The target was a thermonuclease family protein from an Alphaproteobacteria bacterium.

Target sequence: MRSALLFSLLLALCYSPSAYSKESKNLTGPATIAPPDEFFYEVLDFEQIVDGDTFKASGRTIRVWGINAPEKNQPFHSESSLALRAFLETGMLRCKQIEKDKYRRDVMHCYSGQNDIGALMVKSGFASNFAKYSGGFYHAEQEFAKEGRLGIWDTAPNIQP

Starting minibinder sequence: MKKKKKKEDLQALYSIMRNFIKAEGLEEGKIKEVEEFLKKNFPKIKDMSEEELEKLIKKNLGPTIKKLKNNNEDAIEIILAIIKVIIKN

Structure prediction before any mutation:
Amino acid sequence: MRSALLFSLLLALCYSPSAYSKESKNLTGPATIAPPDEFFYEVLDFEQIVDGDTFKASGRTIRVWGINAPEKNQPFHSESSLALRAFLETGMLRCKQIEKDKYRRDVMHCYSGQNDIGALMVKSGFASNFAKYSGGFYHAEQEFAKEGRLGIWDTAPNIQP
Amino acid sequence: MKKKKKKEDLQALYSIMRNFIKAEGLEEGKIKEVEEFLKKNFPKIKDMSEEELEKLIKKNLGPTIKKLKNNNEDAIEIILAIIKVIIKN
């Protein structure tokens, strides 16, 4: 087998996630991602933050696709919530619905201005890449944050957990 | 107001600001300059109008922000939003 075959299968699964792997789909795409209003992204009006991966806009409860933020009893929960709110208020909020989860929240991929909100949250260390649903979409951003020990990755092992 | 709330607001501001501008490639010495600027001006900032804050930030931090390696065109607006969310709420 062994490692070579398993390695190939894992790469194929990681590289071909459910439907929206930006990296597998956009290998030849434009350098700048312009949110296309007239296609699949809708403009929303931000209303209220809930936590670091959930907010309310245009009467809907929105789960930010592809990321996982600290829970209420974990370090950086408050900072993650404030960071998400700040990033959402930077420019025009445009979101594409990816699915409705089992709790009837709209799971959406969102931009504010020219910035992918999930990418900002992960690269700044205020959320992790939720690989189960993103298929590794924010892997590069997460590795950057880990390498820089940003936010949630600043739990130094030598300080005791 | 309460000292505990002011201290928590300042720590959140520094944490989020530091992580964002590190993510955008600003070097450590320049990150510290941004933090010291915010600390020095905190009493003024919380009482400024949003227009005055925008002018202050663009004038005093604009040159430093231009040194971001990722060349994020929204970086000034993100910095303003971080300050507004944390300090003026």

All structures described here were modeled, and the changes in binding are estimates that have not been tested by experiment.

The first design carried the mutations S15L and F20L, both in the binder's first helix, and its predicted binding was much weaker than that of the starting sequence. Ser15 had only grazed the target's Phe76, Glu79 and Phe126, whereas Leu15 packed against both phenylalanines. Leu20 kept the contact that Phe20 had made with target Phe87 and also reached Ser124. Elsewhere, binder Asn19 gained target Leu150 and binder Asn89 formed a hydrogen bond to target Arg85, while binder Ala81 lost target Ala86. Giving up the aromatic ring at position 20 may have outweighed the gains, but the two mutations could not be judged separately.

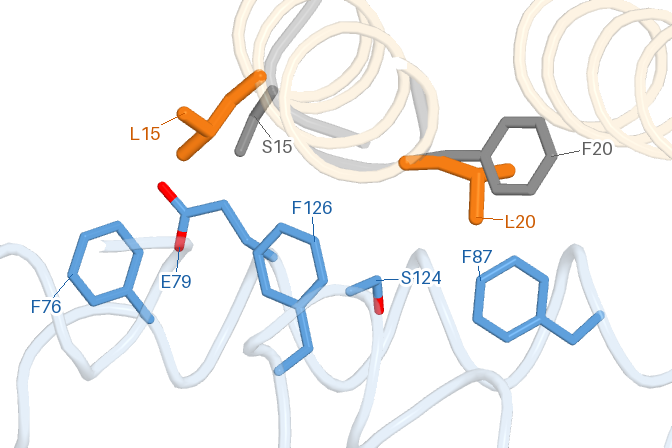
S15L and F20L near target Phe76, Glu79, Phe87, Ser124 and Phe126, with the old binder laid onto the new pose, old side chains in gray, new ones in orange and target residues in blue. The close-ups each come from a single predicted structure, whose polar contacts are dashed; the description keeps to bonds found in a majority of the models.

Combining K22E in the first helix with I78F in the fourth made predicted binding much weaker. In the starting design, still the current lead, Lys22 lay against target Leu150, and Ile78 against target Phe87 and Thr90. The variant had no reliable placement on the target, so its contacts could not be read. Either the shorter, oppositely charged side chain at 22 or the bulky ring at 78 could have been responsible.

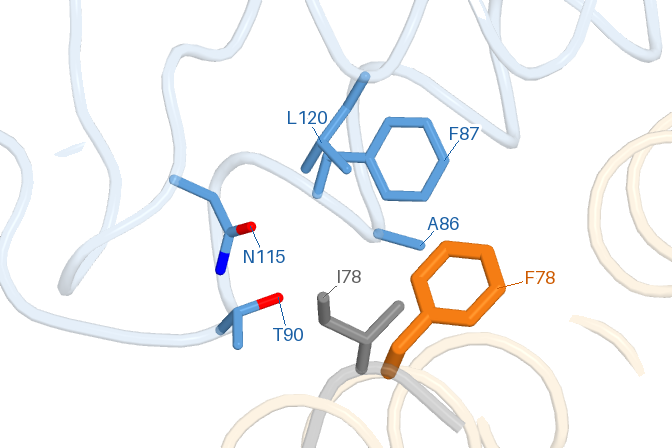
I78F laid onto the earlier design's pose, with target Ala86, Phe87, Thr90, Asn115 and Leu120.

With A81M, in the fourth helix, predicted binding became stronger. The small Ala81 had reached only target Ala86. Methionine kept that contact and extended to Glu89 on the same target helix. Its long, flexible side chain probably covered more of the surface, since even a glutamate offers nonpolar carbons to pack against. This design became the current lead, and Met81 was carried forward.

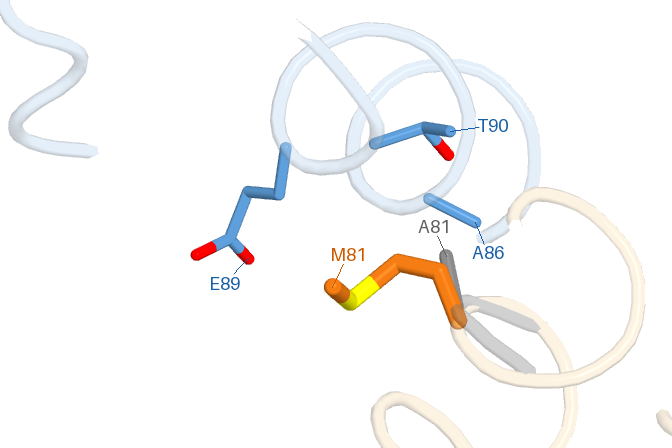
A81M beside target Ala86, Glu89 and Thr90.

I78V gave much weaker predicted binding than the current lead. Where Ile78 had rested on target Phe87 and Thr90, the valine variant settled into no dependable pose. Valine keeps isoleucine's branching but is one carbon shorter, which suggests that this hydrophobic spot needed the full reach of the original side chain.

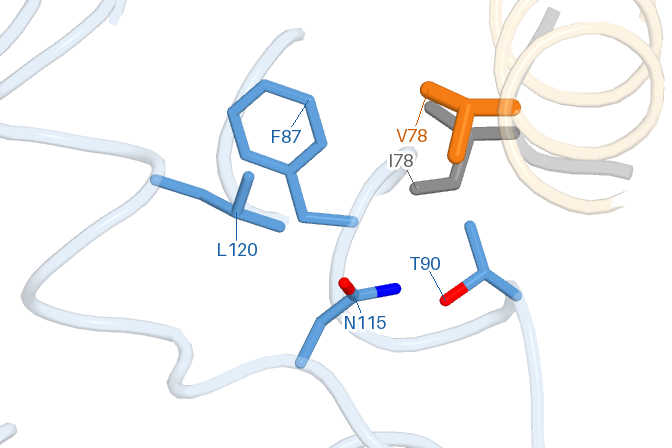
I78V with target Phe87, Thr90, Asn115 and Leu120.

The next design placed two tyrosines in the first helix, F20Y and E24Y, and predicted binding was far weaker. The binder adopted a different pose. Phe20 had packed on target Phe87, but Tyr20 instead met Phe126 and Leu150 and hydrogen bonded to the backbone of Ser124. Glu24 had only brushed target Leu120, while Tyr24 lay against Leu150. These contacts belonged to another arrangement of the complex, so they were not additions to the existing interface. Which tyrosine caused the move was unclear.

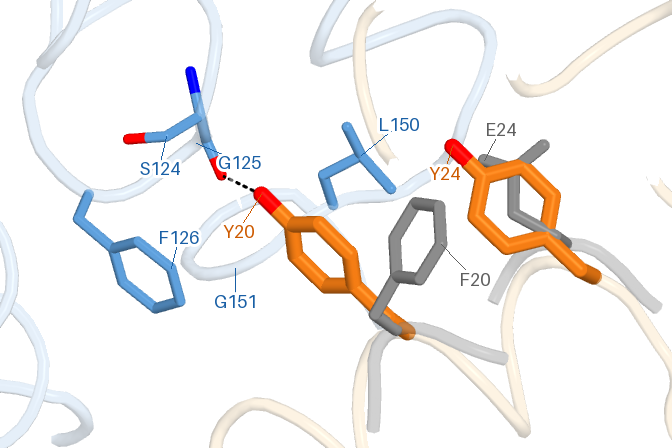
F20Y and E24Y with target Ser124, Gly125, Phe126, Leu150 and Gly151, the old binder laid onto the new pose.

K22Y together with M81I also weakened predicted binding greatly. Tyr22 spread from the lysine's partner, target Leu150, to Phe144 and Gly148, and Ile81 added target Thr90 to the methionine's Ala86 and Glu89. However, the pose shifted. Binder Asn72 and Asp74 lost their hydrogen bonds to target Asn115, and Asp74 also lost its bond to the backbone of Gln114. The extra packing apparently did not pay for detaching from this target loop.

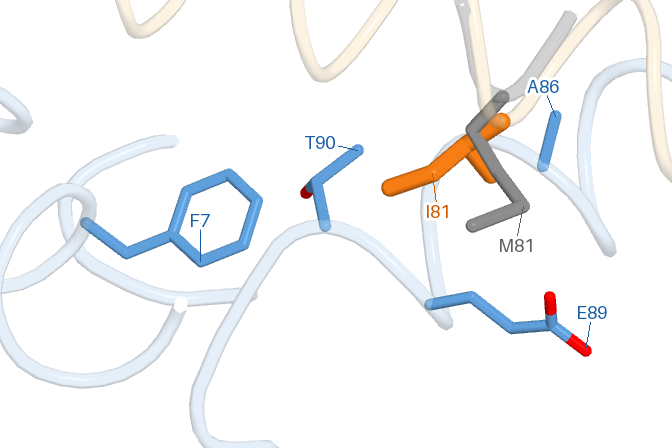
M81I with target Phe7, Ala86, Glu89 and Thr90, the old binder laid onto the new pose.

Predicted binding was essentially unchanged by E77D, in the fourth helix. Glutamate and aspartate both made only glancing contact with target Thr90. Shortening a side chain at the rim of the interface while keeping its charge seemed to matter little, and the mutation was not kept.

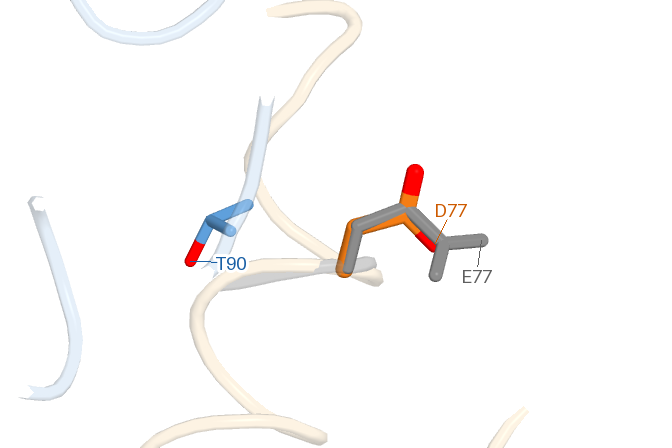
E77D beside target Thr90.

I31V, in the second helix, left predicted binding about where it was. Neither isoleucine nor valine contacted the target consistently, and a new contact between binder Ala23 and target Ser124 brought no evident benefit. The same substitution that had been costly at position 78 was tolerated away from the interface. The current lead retained Ile31.

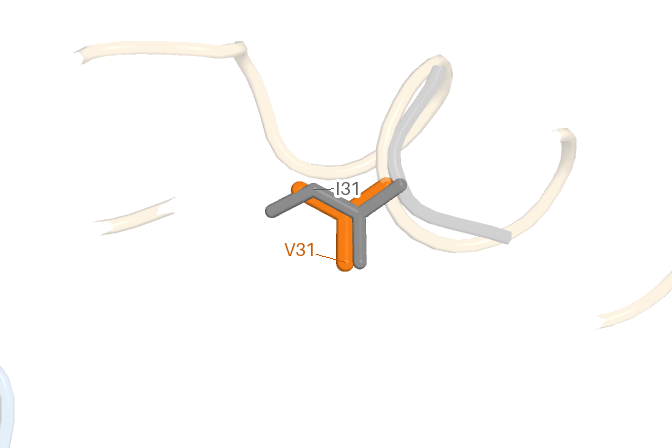
I31V, with no target residue close enough to be drawn.

The pair N19H and M81F produced much weaker predicted binding. In the current lead, Asn19 hydrogen bonded to the backbone of target Ser124 and packed against Ser124, Phe126 and Leu150, while Met81 covered target Ala86 and Glu89. With rigid rings at both positions, the binder could not be placed with confidence. Histidine may have disturbed the snug polar fit of asparagine, or phenylalanine may have lacked the adaptability of methionine.

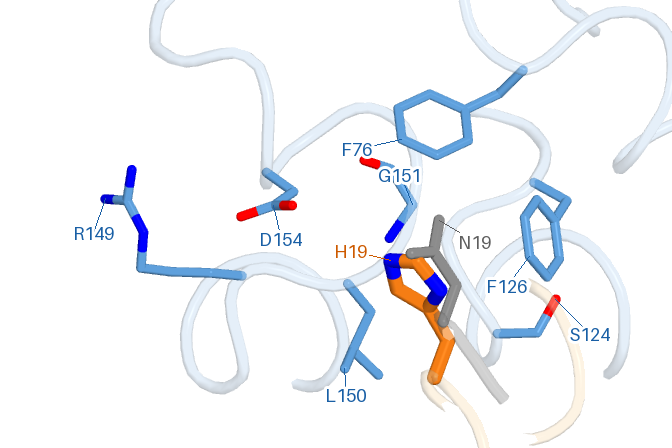
N19H among target Phe76, Ser124, Phe126, Arg149, Leu150, Gly151 and Asp154.

After A23E, in the first helix, predicted binding was far weaker. Ala23 had packed against target Lys123 and hydrogen bonded to it through the binder's backbone. A glutamate next to a lysine might suggest a salt bridge, yet no trustworthy pose emerged. The helix probably approached the target too closely here to leave room for a longer side chain.

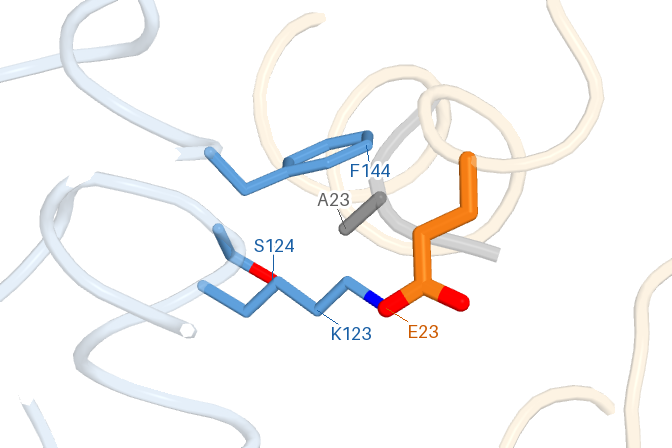
A23E laid onto the earlier design's pose, with target Lys123, Ser124 and Phe144.

I78L led to much weaker predicted binding. The packing of Ile78 on target Phe87 and Thr90 gave way to an uncertain pose, although leucine has the same size and merely branches one carbon farther out. Taken with the valine result, and less directly with the design containing phenylalanine, this implied that the site depended on isoleucine's particular shape as well as its hydrophobicity.

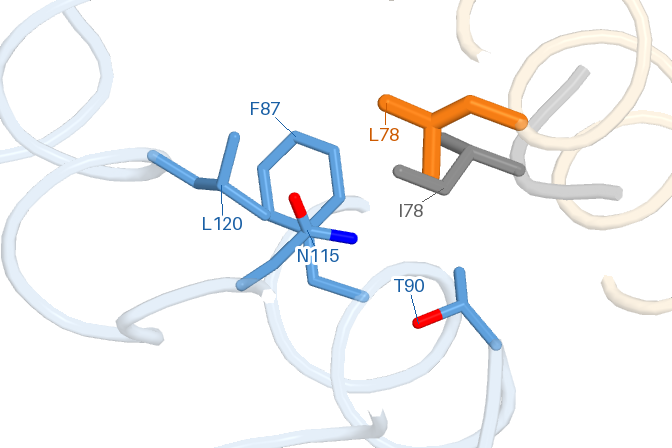
I78L with target Phe87, Thr90, Asn115 and Leu120.

The charge reversal E24R made predicted binding far weaker. Glu24 had scarcely met target Leu120, whereas Arg24 hydrogen bonded to the backbone of target Gly148 in a different pose. Both designs that replaced Glu24 had thus repositioned the binder. Its acidic charge or smaller size may have favored the original orientation, though its faint contact did not explain such a large effect.

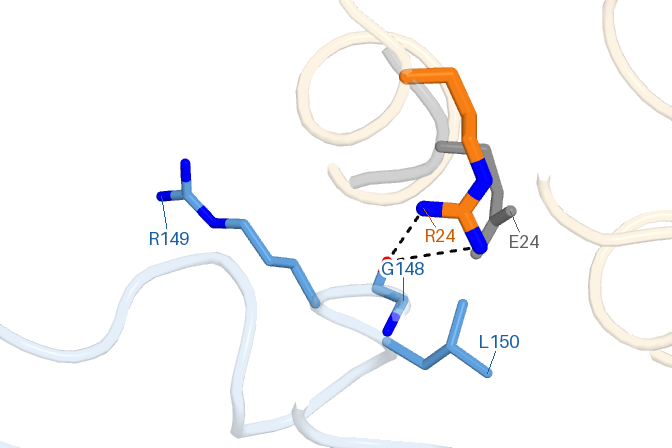
E24R with target Gly148, Arg149 and Leu150, the old binder laid onto the new pose.

A design with Y14L in the first helix and K84R in the fourth showed stronger predicted binding. Neither position contacted the target consistently before or after, so the interface offered no direct explanation. Leucine and arginine both suit helices and might have steadied the binder's own fold, but neither could be credited alone. Both mutations joined Met81 in the current lead.

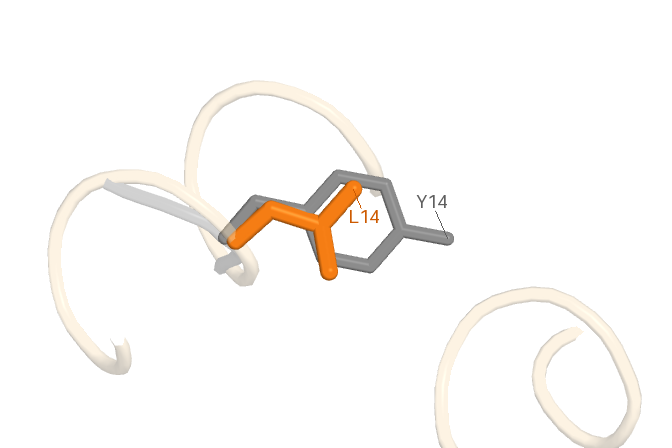
Y14L, with no target residue near enough to be drawn.

A23Y made predicted binding much weaker than that of the current lead. The close packing and backbone hydrogen bond between Ala23 and target Lys123 were replaced by a complex with no well-defined pose. An aromatic residue had now fared as poorly here as an acidic one, which pointed to lack of space as the likely common cause.

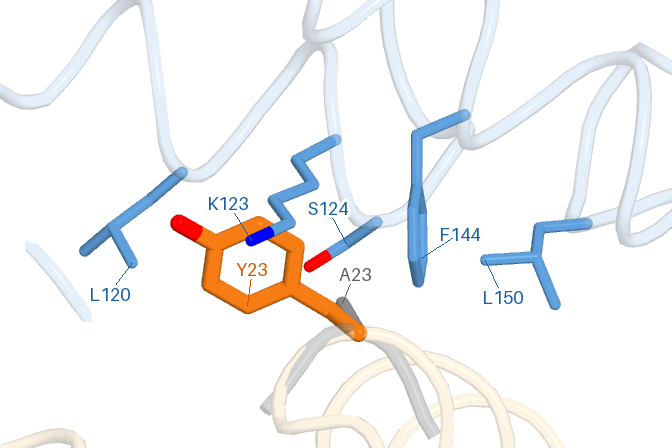
A23Y laid onto the earlier design's pose, with target Leu120, Lys123, Ser124, Phe144 and Leu150.

N89D, at the binder's C-terminus, gave weaker predicted binding. Asn89 had rested against target Leu82, while Asp89 formed a salt bridge with target Arg85. At the same time, binder Asn19 lost its packing on target Ser124, and the hydrogen bonds from binder Asn72 to target Asn115 and from binder Asp74 to the target's Gln114 backbone disappeared. An exposed salt bridge often contributes little because water competes for both charges, and this one apparently did not offset the losses.

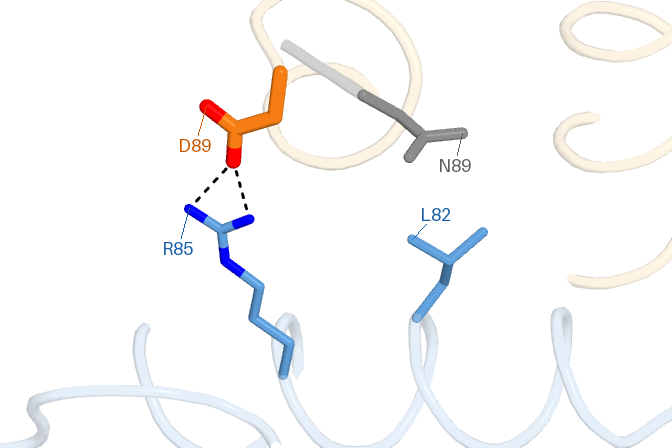
N89D with target Leu82 and Arg85.

When E77D was made again, now alongside Leu14 and Arg84, predicted binding once more stayed about the same. Either acid only skimmed target Thr90, consistent with a minor role for this position. The current lead kept Glu77.

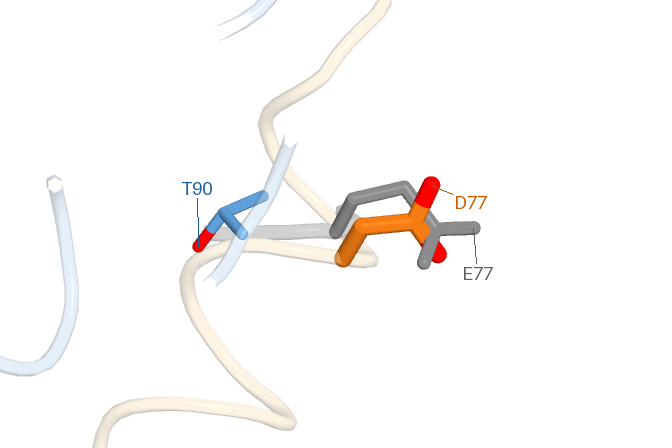
E77D next to target Thr90.

E77Y combined with the reversion M81A caused no appreciable change in predicted binding. Tyr77 had as little contact with target Thr90 as the glutamate did, and Ala81 kept target Ala86 but gave up Glu89. The contacts did not explain why undoing the earlier gain cost so little. Tyrosine may have compensated, or methionine may have mattered less once Leu14 and Arg84 were present. Neither mutation was adopted.

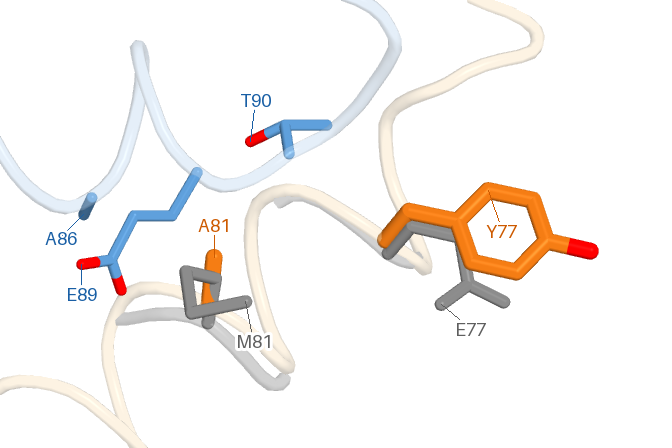
M81A and E77Y with target Ala86, Glu89 and Thr90.

The best design overall therefore carried Y14L, A81M and K84R. Its interface was modeled with confidence, and its predicted binding was much stronger than that of the starting minibinder.

Final sequence: MKKKKKKEDLQALLSIMRNFIKAEGLEEGKIKEVEEFLKKNFPKIKDMSEEELEKLIKKNLGPTIKKLKNNNEDAIEIILMIIRVIIKN

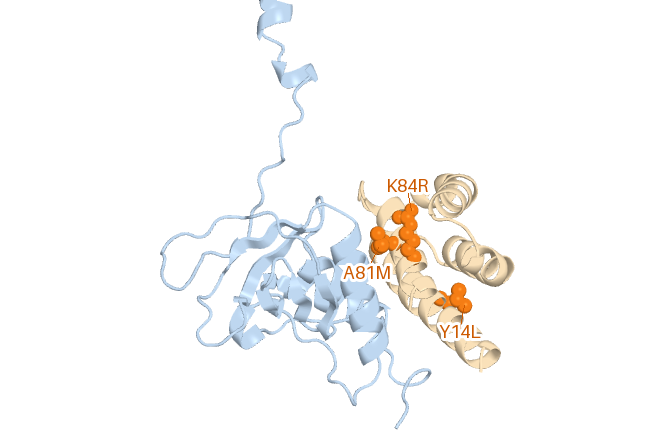
The whole final complex, with the target in pale blue, the binder in pale orange and the side chains that differ from the start as orange spheres.

For this target, the predictions favored closely fitting hydrophobic side chains on the binder's first and fourth helices. In the first, Ile16 packed on target Glu79, Leu82, Ala83 and Phe126, and Phe20 on target Phe87. In the fourth, Ile78 met target Phe87 and Thr90, while Ile82 and Val85 gathered around target Ala86. Position 78 favored isoleucine specifically. Position 81 benefited from a flexible methionine reaching target Glu89, although alanine was tolerated in one combination. Ile16, Ile82 and Val85 were never varied, so their importance rested on contacts alone.

Around this core, the predictions favored a small alanine at 23 against target Lys123, Asn19 against target Ser124 and Phe126, and Lys22 against target Leu150, though 19 and 22 were changed only in pairs. They also favored keeping Glu24, a neutral Asn89, and the hydrogen bonds from Asn72 and Asp74 to the target loop containing Gln114 and Asn115. Positions 31 and 77 were tolerant, and the Leu14 and Arg84 pair helped without steady target contact. The changes to avoid were bulk at 23, reshaping at 78, and new contacts gained at the price of moving the binder or loosening its hold on that loop.